# Substitutions in a minibinder against phosphoglycolate phosphatase

The target is phosphoglycolate phosphatase from Mesorhizobium sp. Its site is a largely helical surface where a hydrophobic patch is bordered by charged side chains.

Target sequence: MQLAASGILSATPGAVELLQWLSIPFCVASNTSRFELIHRMRAANLLGLVGSRFFSSDDIGVRKPDPSVLLLAAEIMGVSARECLVIEDSVIGLSAARNANMRYCAFGGARHHTSRLRNDLRTFEPEALLLNLAELKGLLCPM

Starting binder, 63 residues: MSPAALRALIERYAETILRERGADMSEPAEVDISSARGPVRRYRWDPATGRARRVDDDDDDDD

Predicted structure:
């Protein structure tokens, strides 16, 4: 099992605590440029936890909803698409996860998420719609 | 995605990492791509072709 999170992680309360708690491999895959992704992760104190496990669509020349950044991430991380769980906050990102044939949860707890936007996320039938990142601990800890 | 298409994406990723690390792209250069679960993969930049390619040397030569 690998967790692949969108760039929203760098702007979401509880992200550092979640990554410190995780016992599975994780990475970040984002449509932002590589430079901007590094900048945001550093500012949010995530860069040390993520290390080199991040991937930008700009680096490979195609953007979500094309699945390529997610498929690249899985290949570099040494896992199959079926072993990936994607956390995405946008329709474009959920489309990428579905196009990659990966499992996905939606995160709908950001300030910009309206009820309408959350309903749009639900149409993808994600395994969960998370309102805060700590909810993921219950999904990943079977006991 | 076809195996060839995926291979091309990884090669572009390897090129990006080399540039970020300040490699002189007019010269051959190598980068190791680490994985949390798998072996390190080595890619070599070839300035003549403008491509990075995986260096496959997993055959120990004890034939």
């Amino acid at each position: 099992m690998q967790l692949a999170a969108s760039g929203i992680l760098s702007a979401t309360p509880g992200a550092v605590e979640l990554l410190q708690w995780l016992s599975i491999p994780f990475c970040v895959a984002s449509n932002t440029s590589r430079f901007e992704l590094i900048h945001r992760m550093r500012a949010a104190n995530l860069l040390g936890l993520v290390g080199s496990r991040f991937f930008s669509s700009d680096d490979i020349g195609v953007r979500k909803p094309d699945p390529s950044v997610l498929l690249l991430a899985a290949e570099i991380m040494g896992v199959s698409a079926r072993e990936c769980l994607v956390i995405e906050d946008s329709v474009i990102g959920l489309s990428a996860a579905r196009n990659a044939n990966m499992r996905y949860c939606a995160f709908g707890g950001a300030r910009h998420h309206t009820s309408r936007l959350r309903n749009d996320l639900r149409t993808f039938e994600p395994e969960a719609l998370l309102l805060n990142l700590a909810e993921l601990k219950g999904l990943l800890c079977p006991m | 995605m076809s195996p060839a298409a995926l291979r091309a994406l990884i090669e572009r990723y390897a090129e990006t990492i080399l540039r970020e690390r300040g490699a002189d792209m007019s010269e051959p250069a190598e980068v190791d791509i680490s994985s949390a679960r798998g072996p390190v993969r080595r890619y070599r930049w070839d300035p003549a072709t403008g491509r990075a390619r995986r260096v496959d040397d997993d055959d120990d030569d004890d034939d």

The binder lays its first helix across target I60, L72 and I76, while its first two strands meet target E75, I76 and M77. All structures and outcomes here are computed: a prediction, not an assay, decides each comparison. Substitutions are always in the binder, and target residues are labelled as such.

## R12→P + Y13→E + E20→I + R37→E

In the helix, R12 touches target I60, Y13 rests on target F55, L72 and I76, and E20 forms a salt bridge with target R34. Loop residue R37 touches target V79 and pairs with target E83. We'd expect this variant to bind far more weakly than the starting design. It has no reliable pose. Proline may disrupt the helix and E13 would put charge on a hydrophobic patch, but neither effect is isolated.

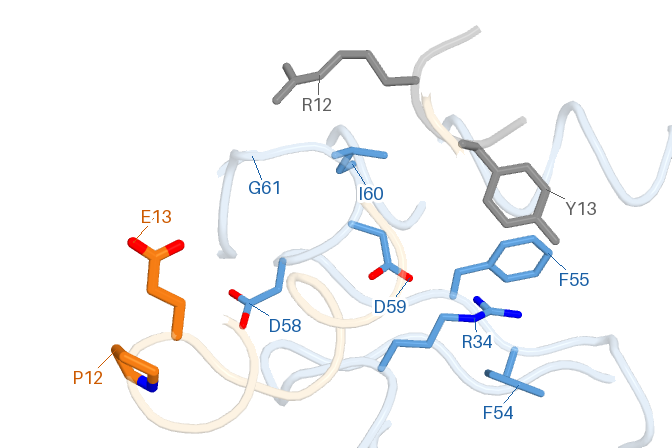
Y13→E and R12→P laid onto the earlier pose near target F55, D59 and I60, with old side chains gray, new ones orange and target residues blue. Each close-up shows one of several predicted models, with close polar atoms joined by dashes; the discussion ignores those that don't recur across predictions.

## E11→R

Helix residue E11 has no stable contact with the target. Reversing its charge likely makes a looser binder than the starting design. The variant's placement is uncertain, and direct contacts do not explain the loss.

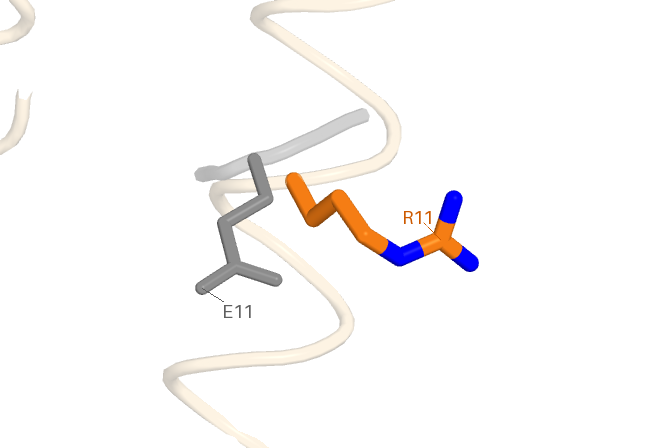
E11→R, with no target residue close enough to draw.

## L6→F + A36→T + R37→V

Helix residue L6 lies against target E75; in the loop, A36 touches target P25 and R37 meets target V79 and E83. Predicted binding strength seems lower than for the starting design. No dependable pose emerges. Added bulk at position 6 or removal of R37's salt bridge could contribute.

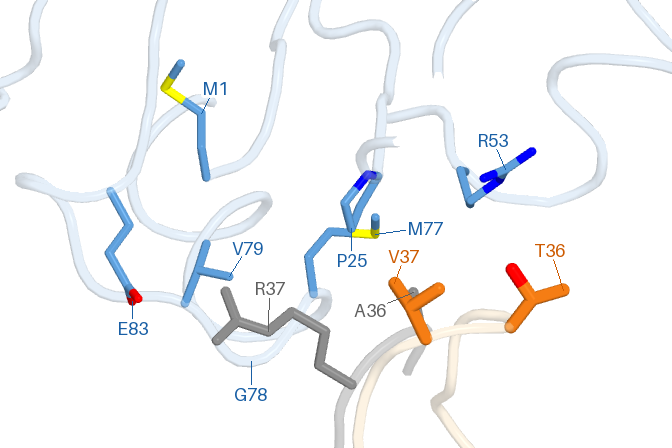
R37→V and A36→T near target P25, M77, V79 and E83.

## I17→Y

Helix residue I17 only grazes target R34. In a word, the prediction relative to the starting design is worse, and by a large margin. The binder cannot be placed reliably, perhaps because this position lacks room for an aromatic ring.

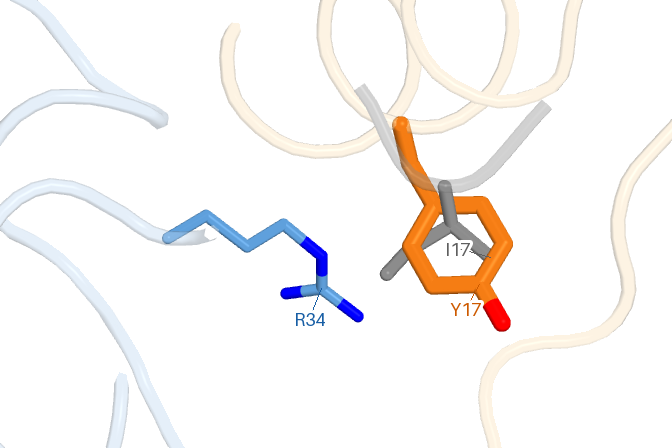
I17→Y beside target R34.

## W45→Y

W45, in the second strand, makes no lasting target contact. We'd expect weaker binding than the starting design's. The pose is unresolved; an effect on the binder's own packing is possible, but interface contacts give no explanation.

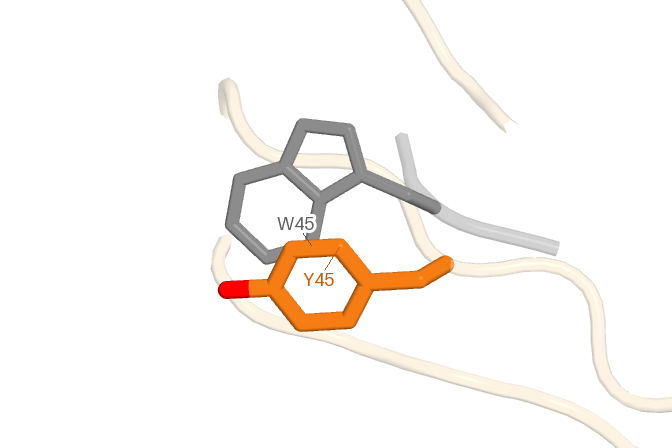
W45→Y laid onto the earlier pose, with no target residue in range.

## L9→A + R21→S + A36→L + R41→Q

In the helix, L9 contacts target I60 and S68, while R21 has no regular partner. A36 touches target P25, and strand residue R41 holds target E75 through a salt bridge and a hydrogen bond to its backbone. These substitutions likely make a looser binder than the starting design. No trustworthy pose results, though shortening L9 and neutralizing R41 are plausible costs.

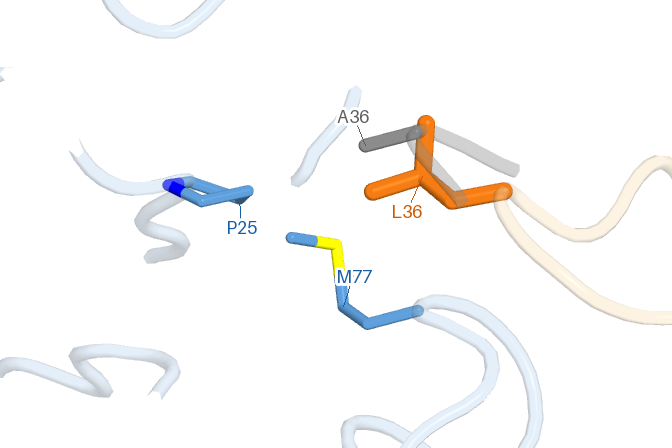
A36→L near target P25 and M77.

## T16→S + I17→V + E20→Q

Along the helix, T16 hydrogen-bonds to the backbone of target D59, I17 brushes target R34, and E20 pairs with that arginine. Predicted binding strength seems higher than for the starting design, making this the best design so far.

S16 hydrogen-bonds to target D59, V17 remains marginal, and Q20 hydrogen-bonds to target R34 while reaching target I38. Y13 also gains contact with target D59, and S35 packs against target M77. Smaller side chains may let the helix settle while glutamine preserves a polar contact, but the credit cannot be divided.

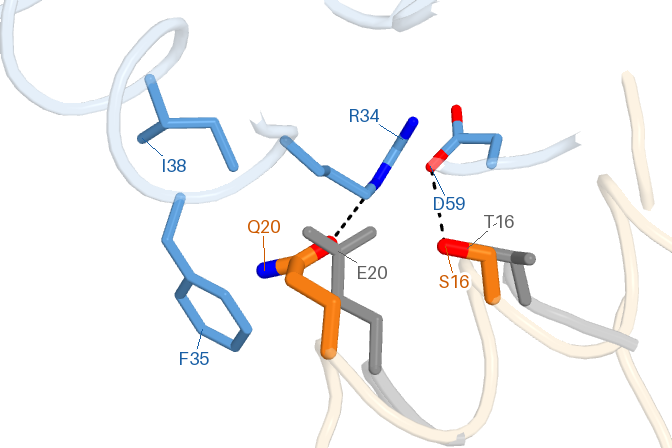
E20→Q and T16→S with target R34, F35, I38 and D59.

## I10→V

Helix residue I10 sits against target L72, E75 and I76. In a word, the predicted result is better, and V10 joins the best design so far. Valine keeps target L72 and I76 but no longer touches target E75, suggesting that a smaller hydrophobic group fits this patch more comfortably.

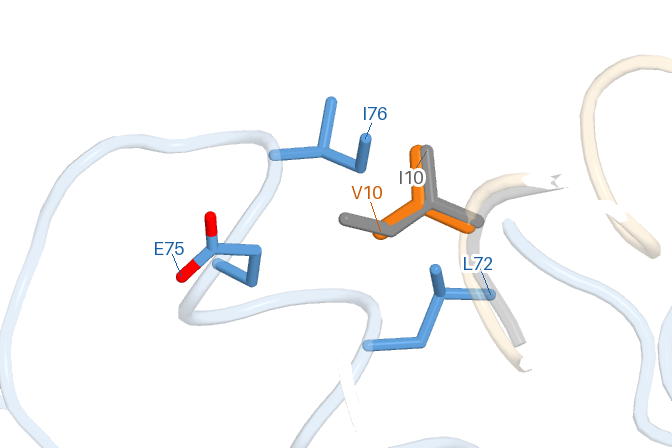
I10→V with target L72, E75 and I76.

## A36→E + R41→E

At this stage A36 has no consistent contact, while R41 still holds target E75. We'd expect weaker binding than for the best design so far. E36 touches target M77 and R37 reaches target G78, but E41 loses the arginine's interactions. Replacing target E75's positive partner with a like charge is a probable cost.

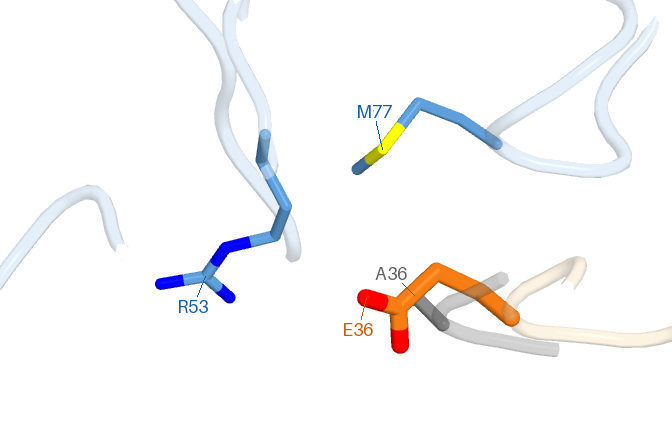
A36→E near target R53 and M77.

## L9→A + Q20→E + M25→P + R41→Q

L9 touches target I60 and S68, Q20 lies against target R34, F35 and I38, and R41 pairs with target E75. Loop residue M25 has no stable contact. The combination likely makes a far looser binder than the best design so far.

A9 and Q41 only skim the target, and R12 loses a hydrogen bond to the backbone of target I60. E20 restores the salt bridge with target R34 but gives up target F35 and I38. These scattered losses appear to outweigh new contacts made by M1 and R37.

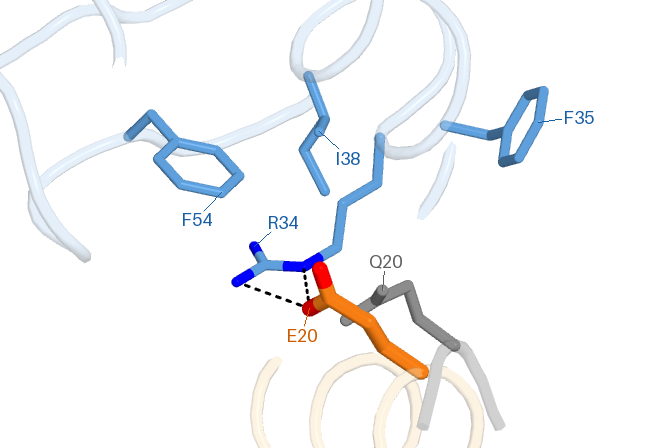
Q20→E with target R34, F35, I38 and F54.

## M25→F

M25 sits in a loop without engaging the target consistently. Predicted binding strength seems lower than for the best design so far. F25 finds no partner either, so the contacts leave this result unexplained.

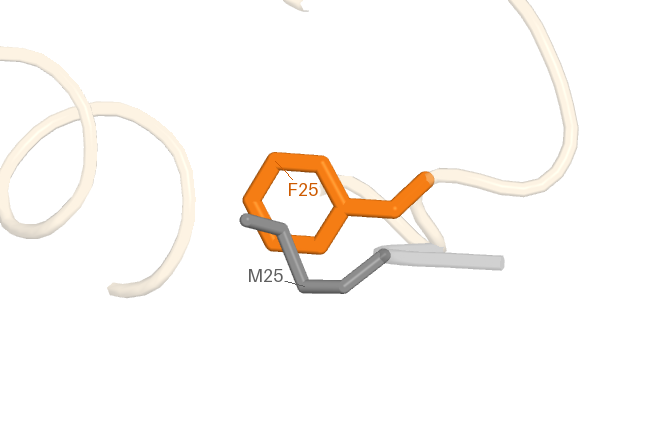
M25→F, with no target residue near enough to show.

## P3→R + E15→V + R21→Q + W45→Y

None of helix residues P3, E15 and R21, or strand residue W45, contacts the target persistently. The prediction, in a word, is better, and all four substitutions enter the best design so far. The new residues also lack stable contacts, so the benefit may come through the binder's fold or overall charge. W45→Y was unfavorable alone in the starting design; here it may be tolerated or offset.

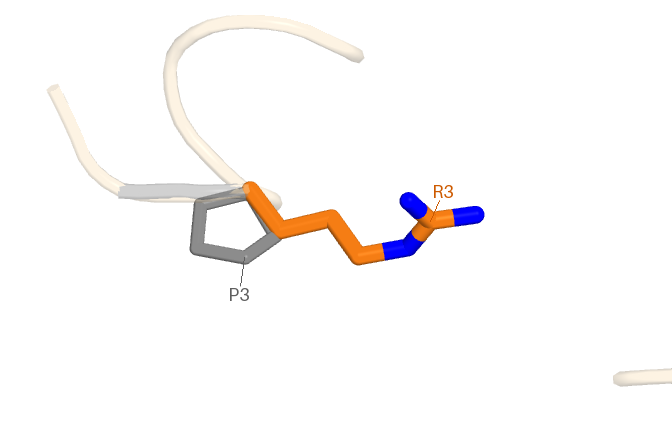
P3→R, with no target residue in range.

## L6→E + V10→T + I33→L

L6 touches target E75, V10 touches target L72 and I76, and strand residue I33 also meets target I76. We'd expect weaker binding than for the best design so far.

The pose shifts, with E6 close to the like charge of target E75, although T10 and L33 keep their partners. Y13 gains hydrogen bonds to target R34 and the backbone of target F54 but leaves target I76. R12 loses packing against target I60, and Q20 against target I38. Charge repulsion and a hydroxyl on the hydrophobic patch may both contribute.

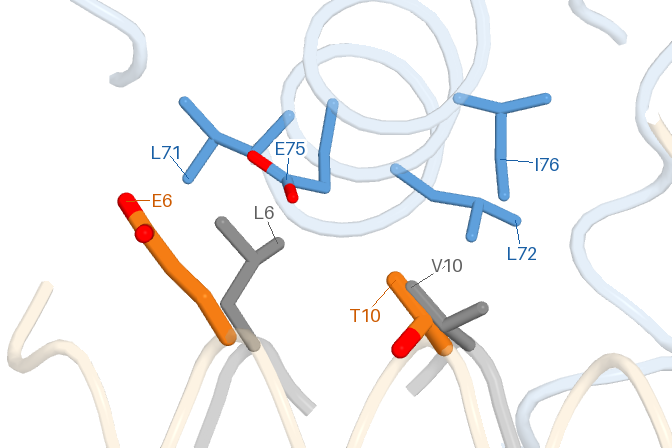
V10→T and L6→E with target L71, L72, E75 and I76.

## Q20→I

Q20 rests against target R34 and I38. Isoleucine likely makes a far looser binder than the best design so far. No convincing pose remains. Glutamate and glutamine both support one, suggesting that target R34 suits a flexible, polar-tipped neighbor over a branched hydrophobic one.

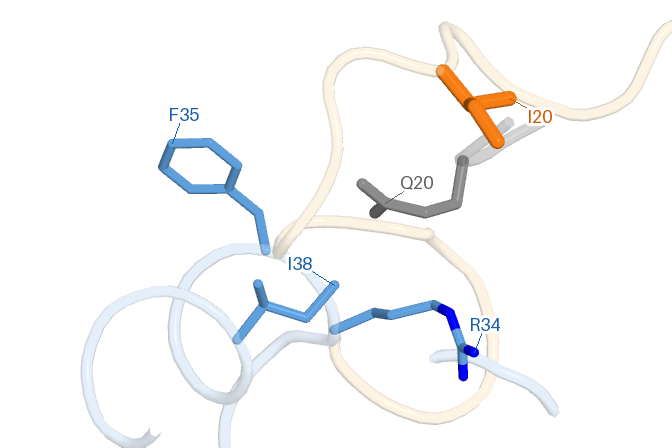
Q20→I laid onto the earlier pose beside target R34, F35 and I38.

## L9→A + Y13→F + S16→D + P39→L

L9 contacts target I60 and S68, Y13 spans target F55, D59, L72 and I76, and S16 hydrogen-bonds to target D59. Strand residue P39 has no regular partner. Predicted binding strength seems far lower than for the best design so far.

A9 touches target L72 instead, F13 keeps only target F55 and I76, and L39 stays unengaged. D16 meets target R34 but lies near the negative charge of target D59. Despite some new contacts elsewhere, R12 loses target I60 and Q20 loses target R34. Repulsion and reduced packing probably act together.

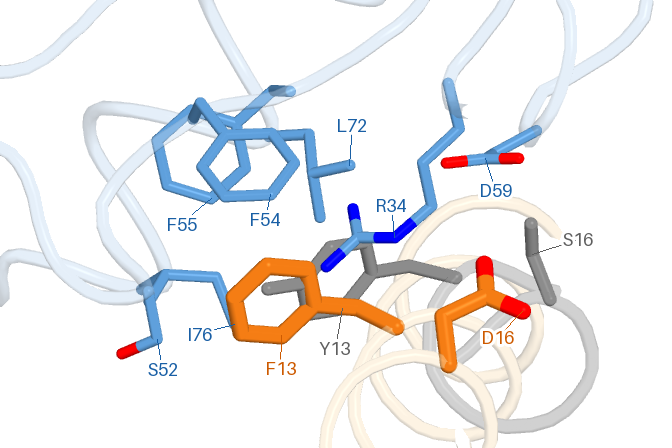
Y13→F and S16→D with target R34, F55, D59, L72 and I76.

## S35→D + P39→E

In the first strand, S35 hydrogen-bonds to the backbone of target I76; P39 has no lasting contact. In a word, the prediction is better than for the best design so far, and both substitutions are kept.

D35 lies against target M77, while E39 finds no stable partner. A36 regains target P25 and forms a backbone-to-backbone hydrogen bond with target M77. A better-seated loop may explain the gain, though neither substitution is tested alone.

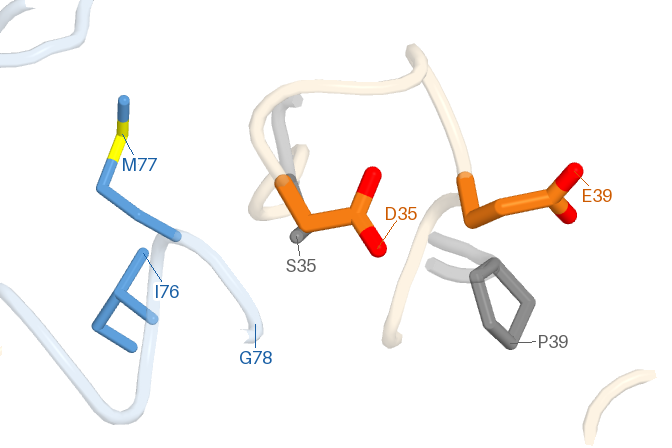
S35→D and P39→E with target I76, M77 and G78.

## The resulting design

The overall best carries P3→R + I10→V + E15→V + T16→S + I17→V + E20→Q + R21→Q + S35→D + P39→E + W45→Y. It is predicted to bind far better than the starting design, with a confidently modelled interface.

Final sequence: MSRAALRALVERYAVSVLRQQGADMSEPAEVDISDARGEVRRYRYDPATGRARRVDDDDDDDD

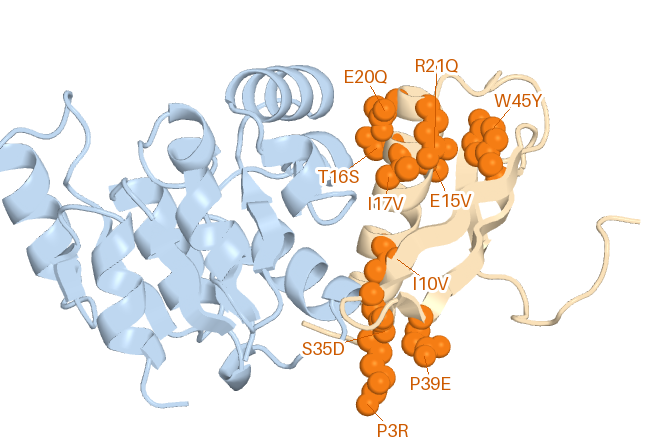
The whole final complex, with the target pale blue, the binder pale orange and side chains that differ from the start as orange spheres.

## What the target wants from a binder

The predictions favor a helix with a largely hydrophobic face: L9 against target I60 and S68, and V10 and Y13 over target L72 and I76, supported by M1, L6 and strand residue I33. At position 10, valine is preferred to isoleucine.

Around that face, the favored design places R12 at the backbone of target I60, a small hydroxyl side chain at position 16 beside target D59, glutamine at 20 beside target R34 and I38, and arginine at 41 against target E75. D35 and a small A36 meet target M77. Most of these preferences rest on combined substitutions.

Single substitutions argue most strongly against tyrosine at 17 and isoleucine at 20. Combined ones suggest avoiding acidic residues at 6, 13, 16 and 41, shortening L9, neutralizing R41 or enlarging A36. Positions without target contacts also need care, since changes there move predicted binding in both directions.